Mutating a minibinder against a rubrerythrin domain protein

The target was the rubrerythrin diiron-binding domain-containing protein from Peptoniphilus coxii.

Target sequence: MTIKVDGERILHLLARNEREIAKVCRHIQKDTAMGGSYFEQMAKDGDRHRDAFLQLAERAKSDGGWVIDSDEYEFFRLRFERSLLADPDDLLKMATGIGDPLAMYEFVERMKREAVEIVRELQDIIPRFAPKVLKSIEQDDKNHLKKVTERILDHFRAKESV

Starting minibinder sequence: MKMTKKQAEKLAKAKANLIKKAKAYVDNWDSENKEAQEQAKSDLADALIDVLLAYGKGEYDELKRQLRALLKELAEEKQ

All structures and binding effects described here were predicted by computation, and none was measured experimentally.

Round 1 introduced K57P into helix 3 of the binder. In the modelled complex, this variant bound more favorably than the starting design. Lys57 had rested against the target's Arg79, whereas Pro57 lightly brushed the target's Arg113 and Glu117. Such faint contacts hardly explain the gain, although removing a positive charge near an arginine, or stiffening the beginning of the helix, may have helped. The K57P variant became the baseline, the design on which further mutations were made and judged.

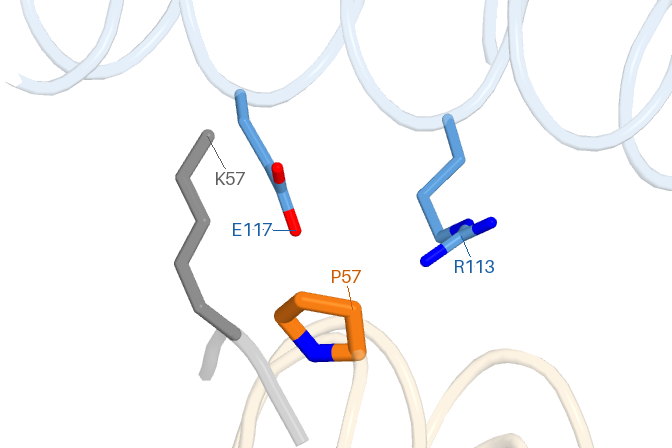
K57P near target Arg113 and Glu117, with the old binder laid onto the new pose, the old side chain in gray, the new one in orange and target residues in blue. Throughout, dashed lines are the polar contacts of just the one model drawn; the text counts only contacts that most of the models share.

Round 2 tried D61N in helix 3, which left the binder's predicted potency about the same. Neither Asp61 nor its uncharged counterpart Asn61 kept a steady contact with the target, so the charge apparently mattered little. Asp61 was retained.

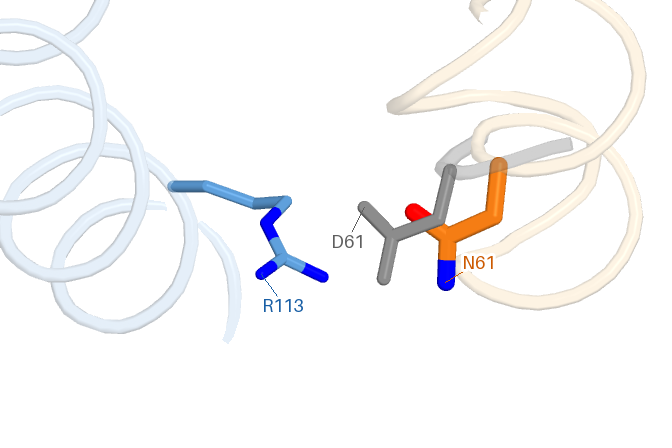
D61N, shown with Arg113 of the target.

Round 3 made L44W in helix 2. Modelled with the target, the variant appeared to be a weaker binder than the baseline. Both Leu44 and Trp44 lay against the target's Leu153, so the much larger indole ring found no additional partner. It probably fitted this hydrophobic spot less well than leucine, and the mutation was dropped.

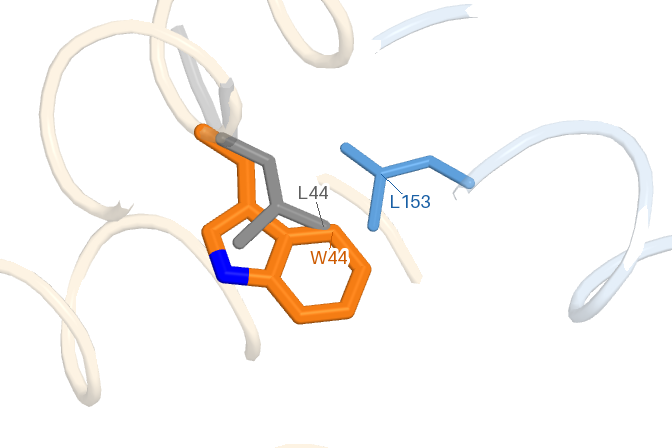
L44W beside Leu153 of the target.

In round 4 the mutation was Y60W, in helix 3, and predicted binding was essentially unchanged. Tyr60 had packed against the target's Glu109 and Arg113 and formed a hydrogen bond to that glutamate. Trp60 kept the packing without the hydrogen bond. Either the aromatic surface mattered more than the hydroxyl group, or the larger ring made up for its loss. Tyr60 stayed.

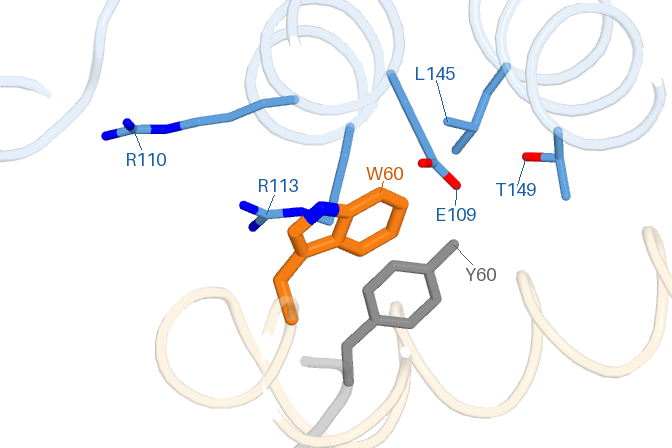
Y60W among target Glu109, Arg110, Arg113, Leu145 and Thr149.

Round 5 combined Q37Y and S42Y in helix 2. This form was predicted to grip the target far less tightly than the baseline. Gln37 had only grazed the target's Arg157, while Ser42 had made a hydrogen bond to the target's Lys146. The variant could not be placed reliably on the target, leaving its contacts unknown. Bulky rings may have crowded the interface, but neither mutation could be blamed individually, and both were discarded.

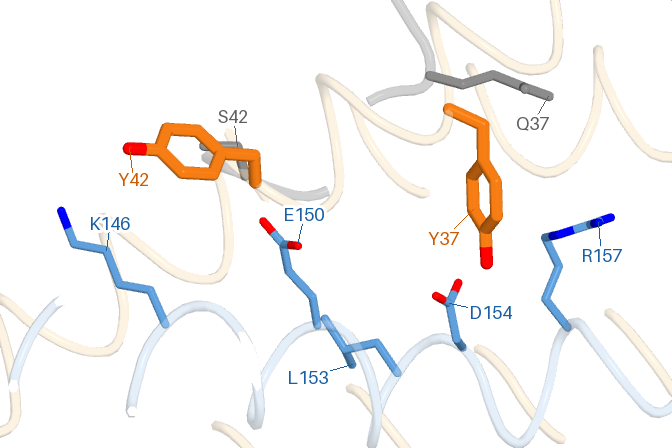
Q37Y and S42Y with target Lys146, Glu150, Leu153, Asp154 and Arg157.

Round 6 paired W29Q in helix 1 with A45H in helix 2. In the calculations, the variant bound far less favorably than the baseline, and no trustworthy arrangement of the complex emerged. Trp29 had covered the target's Arg157 and Glu160, with a backbone hydrogen bond to that arginine, and Ala45 had sat against the target's Thr149. Losing a broad ring, forcing histidine into the space of a methyl group, or both could have been responsible. Neither mutation was kept.

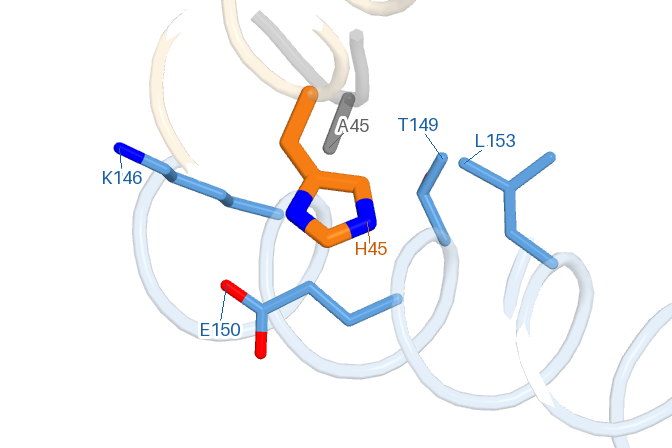
A45H with target Lys146, Thr149, Glu150 and Leu153.

Round 7 tested L52R in helix 2, which rendered the binder less potent in the prediction. Leu52 had made glancing contact with the target's Arg113 and Glu117. Arg52 pressed against that same Arg113, bringing like charges together, and the salt bridge from binder Lys64 to target Glu109 disappeared. Repulsion and the lost bridge were both plausible causes, and Leu52 was retained.

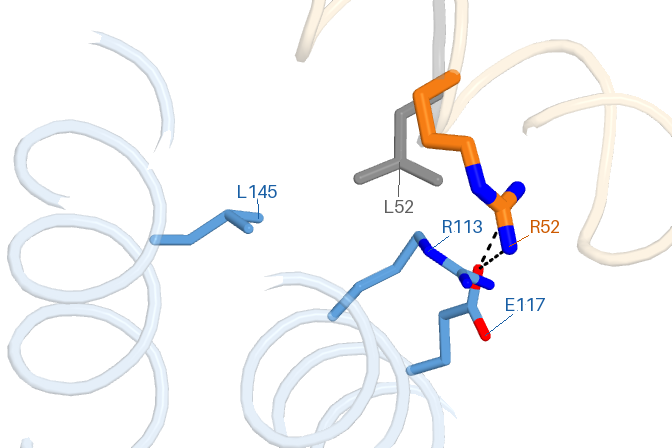
L52R near target Arg113, Glu117 and Leu145.

Round 8 brought together Y25F in helix 1 and L71I in helix 3. The modelled variant seemed a stronger binder than the baseline. Tyr25 had hydrogen-bonded to the backbone of the target's Leu153, whereas Phe25 packed against that residue, a natural pairing of nonpolar groups. Leu71 had leaned on the target's Phe156, while Ile71 only skimmed target Leu153 and Phe156.

Elsewhere, binder Asp61 gained a salt bridge to target Arg113, and binder Leu53 lost its packing against target Val116. The benefit could not be assigned to either mutation alone, and both entered the baseline alongside K57P.

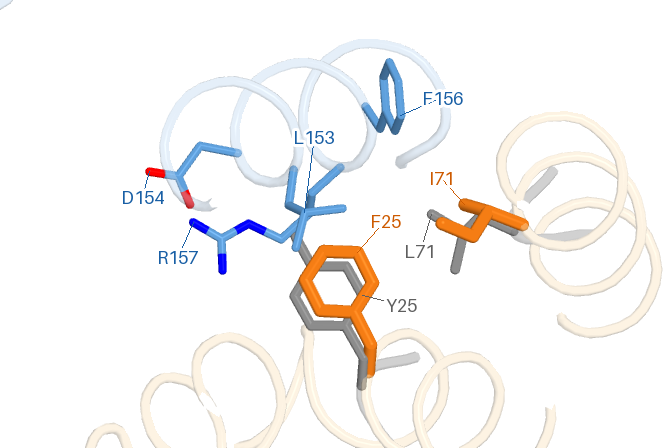
Y25F and L71I with target Leu153, Asp154, Phe156 and Arg157.

In round 9 the mutation was L44R, in helix 2, and predicted binding was greatly weakened. Leu44 had packed against the target's Leu153, but the arginine variant had no dependable bound position. Together with the tryptophan result, this suggested that the site needed a nonpolar side chain of moderate size and tolerated a long, charged one especially poorly. Leu44 remained.

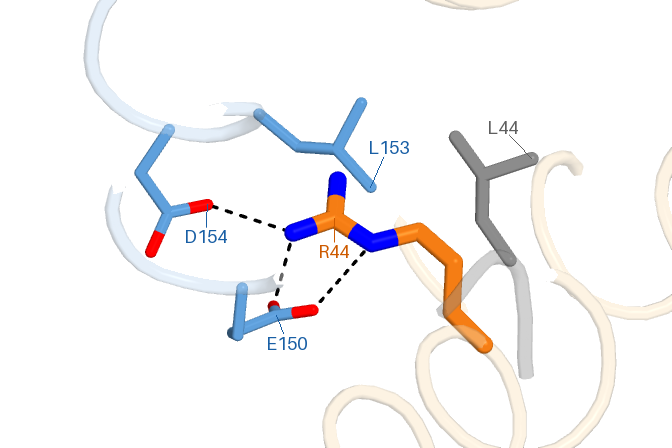
L44R with target Glu150, Leu153 and Asp154.

Round 10 made I71R in helix 3, and this form was expected to hold the target less tightly than the baseline. Arg71 packed against the target's Phe156, which Ile71 had only brushed, and binder Leu53 regained target Val116. However, Leu53 lost target Arg120, binder Trp29 lost target Glu160, and the bridge from binder Asp61 to target Arg113 broke. Binder Lys41 also came near the like-charged Arg157 of the target. These scattered costs seemed to outweigh the local gain, so Ile71 stayed.

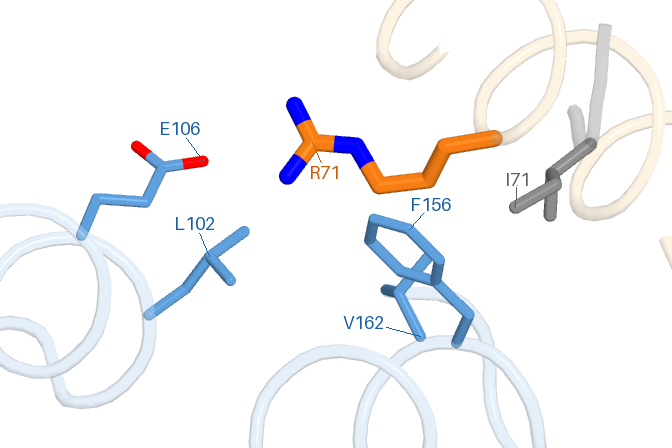
I71R with target Leu102, Glu106, Phe156 and Val162, the old binder laid onto the new pose.

Round 11 placed R68P in helix 3. In the computed complex, the variant bound more favorably than the baseline. Arg68 had rested on the target's Phe156 but lay close to the positive charge of target Lys159. Pro68 kept the contact with the ring, and binder Ile71 now settled against it too. Proline usually strains a helix, but here relief of repulsion and closer nonpolar packing may have more than paid that cost. R68P joined the baseline.

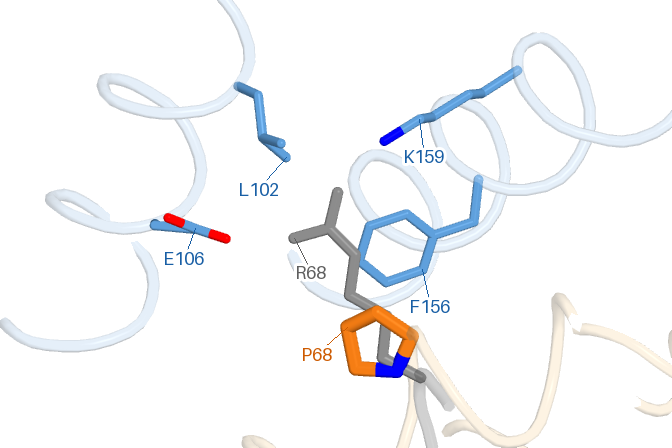
R68P with target Leu102, Glu106, Phe156 and Lys159.

Round 12 tried Q39K in helix 2, which made the binder neither more nor less potent in the model. Gln39 had no lasting contact with the target, and Lys39 formed none, so the added charge apparently found no partner across the interface. The mutation was not adopted.

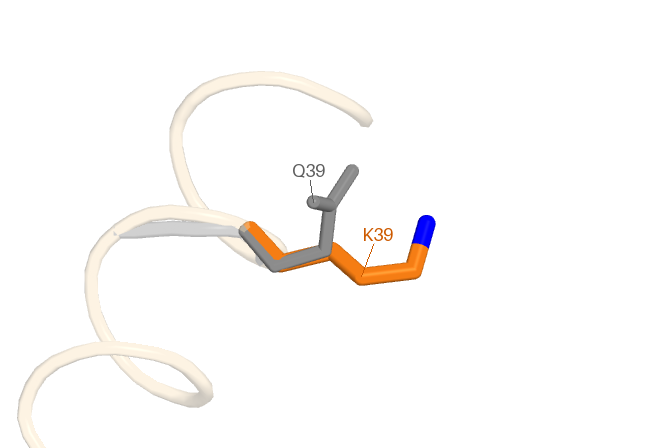
Q39K, with no target residue near enough to be drawn.

Round 13 made E35D, also in helix 2. Modelled in the complex, the variant seemed no different as a binder. The mutation shortened the side chain while preserving its negative charge, and neither version engaged the target steadily. Glu35 was kept.

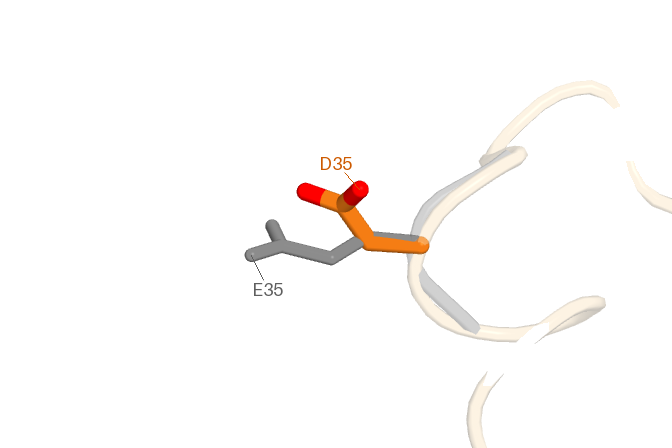
E35D on the binder, with the target too distant to appear.

In round 14 the mutation was E32P, in the loop between helices 1 and 2, and computed binding stayed level with the baseline. Neither Glu32 nor Pro32 made a persistent contact with the target. Proline can stiffen a loop, but any such effect brought no evident advantage, and Glu32 remained.

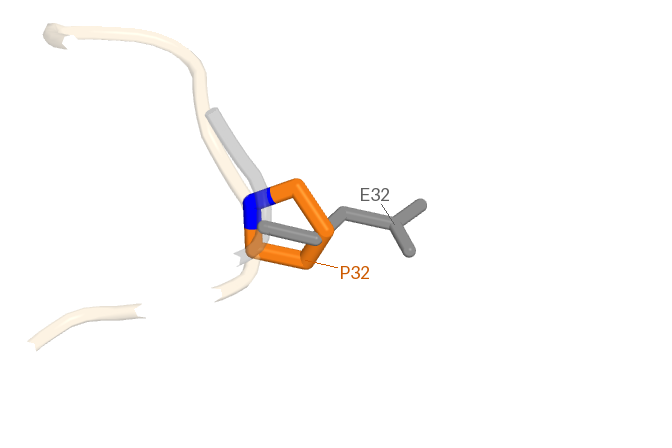
E32P in the binder loop, with no target residue in range.

Round 15 combined P57Y and L67K in helix 3. This form was predicted to grip far less tightly than the baseline, and its placement on the target was uncertain. By this stage Pro57 was packed against the target's Arg113 and Glu117, while Leu67 just reached the target's Leu153. Tyrosine may have been too large for the proline's site, or lysine may have disturbed hydrophobic packing within the binder. The effects could not be separated, and both mutations were rejected.

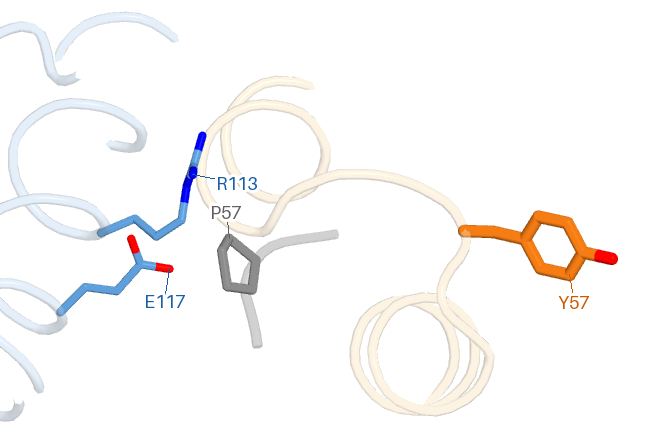
P57Y with target Arg113 and Glu117, the variant laid onto the earlier design's pose.

Round 16 paired I19V in helix 1 with V51A in helix 2. In the calculations, the variant bound less favorably than the baseline. Neither position touched the target steadily before or after, so the contacts did not explain the result. Both mutations removed nonpolar bulk and might have loosened the packing between the binder's helices. They were set aside.

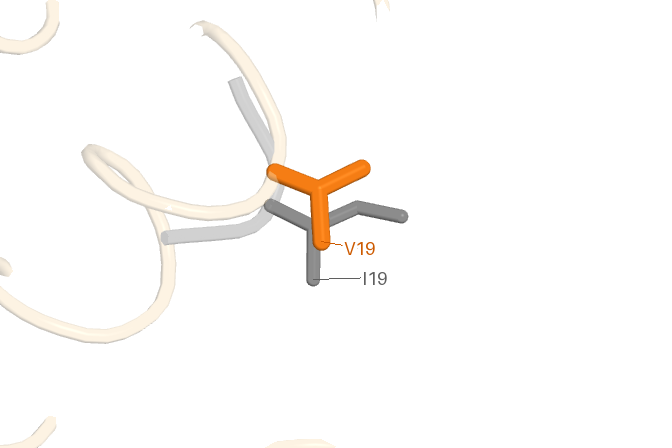
I19V, with no target residue close enough to show.

Round 17 tested D61S in helix 3, which left predicted potency about where it had been. Asp61 had formed a salt bridge with the target's Arg113, whereas Ser61 scarcely reached it. The bridge therefore seemed to contribute little, as is common for charge pairs that compete with water. The baseline kept Asp61.

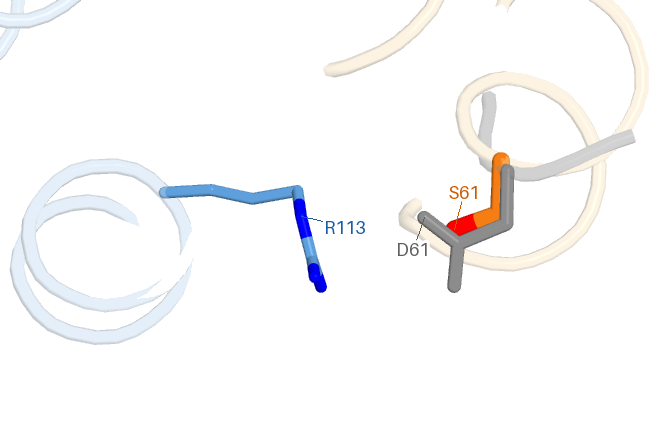
D61S beside Arg113 of the target.

Round 18 made D61E at the same position, and the modelled variant appeared to bind about as well as the baseline. Glu61 preserved the salt bridge and packed against the target's Arg113, but its longer reach brought it near the negative charge of target Glu109. These effects may have cancelled, although the asparagine and serine results suggested a position that was simply tolerant. Asp61 was again retained.

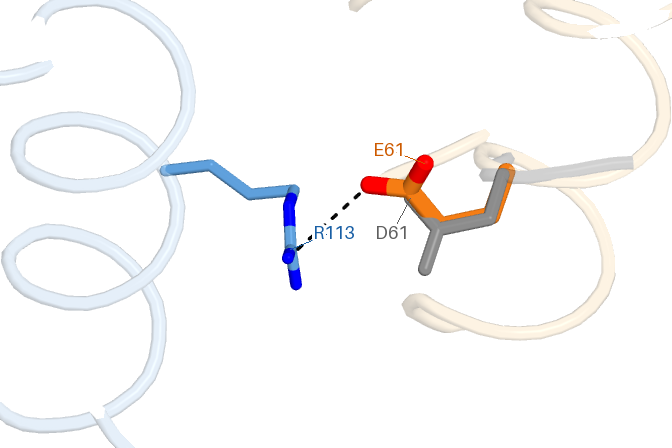
D61E beside Arg113 of the target.

The best design overall was the baseline established in round 11, carrying Y25F, K57P, R68P and L71I. It was predicted to bind far better than the starting design, and its interface was modelled with confidence.

Final sequence: MKMTKKQAEKLAKAKANLIKKAKAFVDNWDSENKEAQEQAKSDLADALIDVLLAYGPGEYDELKRQLPALIKELAEEKQ

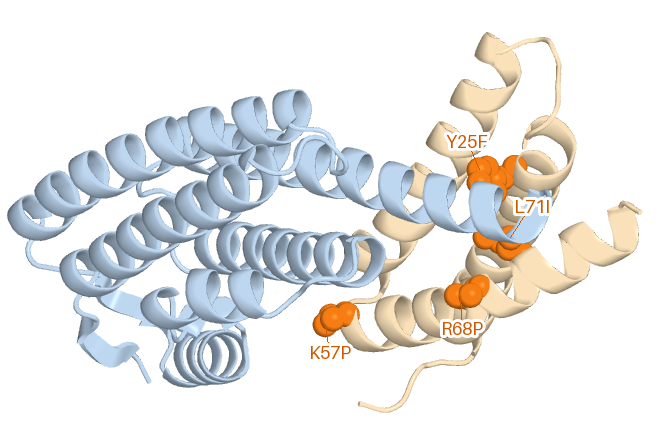
The whole final complex, with the target in pale blue, the binder in pale orange and side chains that differ from the start as orange spheres.

Against this target, the predictions favored nonpolar side chains around its Leu153 and Phe156. Binder Phe25 and Leu44 met the leucine, and binder Pro68 and Ile71 met the phenylalanine. Nearby, the binder's small Ala45 fitted against target Thr149, its Ile49 against target Leu145 and Lys146, and its broad Trp29 across target Arg157, Glu160 and Ser161. Uncharged packing also suited the target's Arg113 and Glu117, which were covered by binder Leu52 and Pro57, with binder Leu53 against target Arg120 and Lys142. At binder position 60, either tyrosine or tryptophan served.

Polar partners completed the modelled interface: binder Lys41 with target Asp154, binder Ser42 and Asp46 with target Lys146, and binder Lys64 with target Glu109, although none was mutated on its own. Binder positions 32, 35, 39 and 61 tolerated the substitutions tried. The predictions favored avoiding positive charge at binder positions 44, 52, 57, 68 and 71, and excess bulk at 44. Less specifically, because the evidence came from paired mutations, they favored keeping binder positions 42 and 45 small and preserving the hydrophobic residues likely to hold the helices together.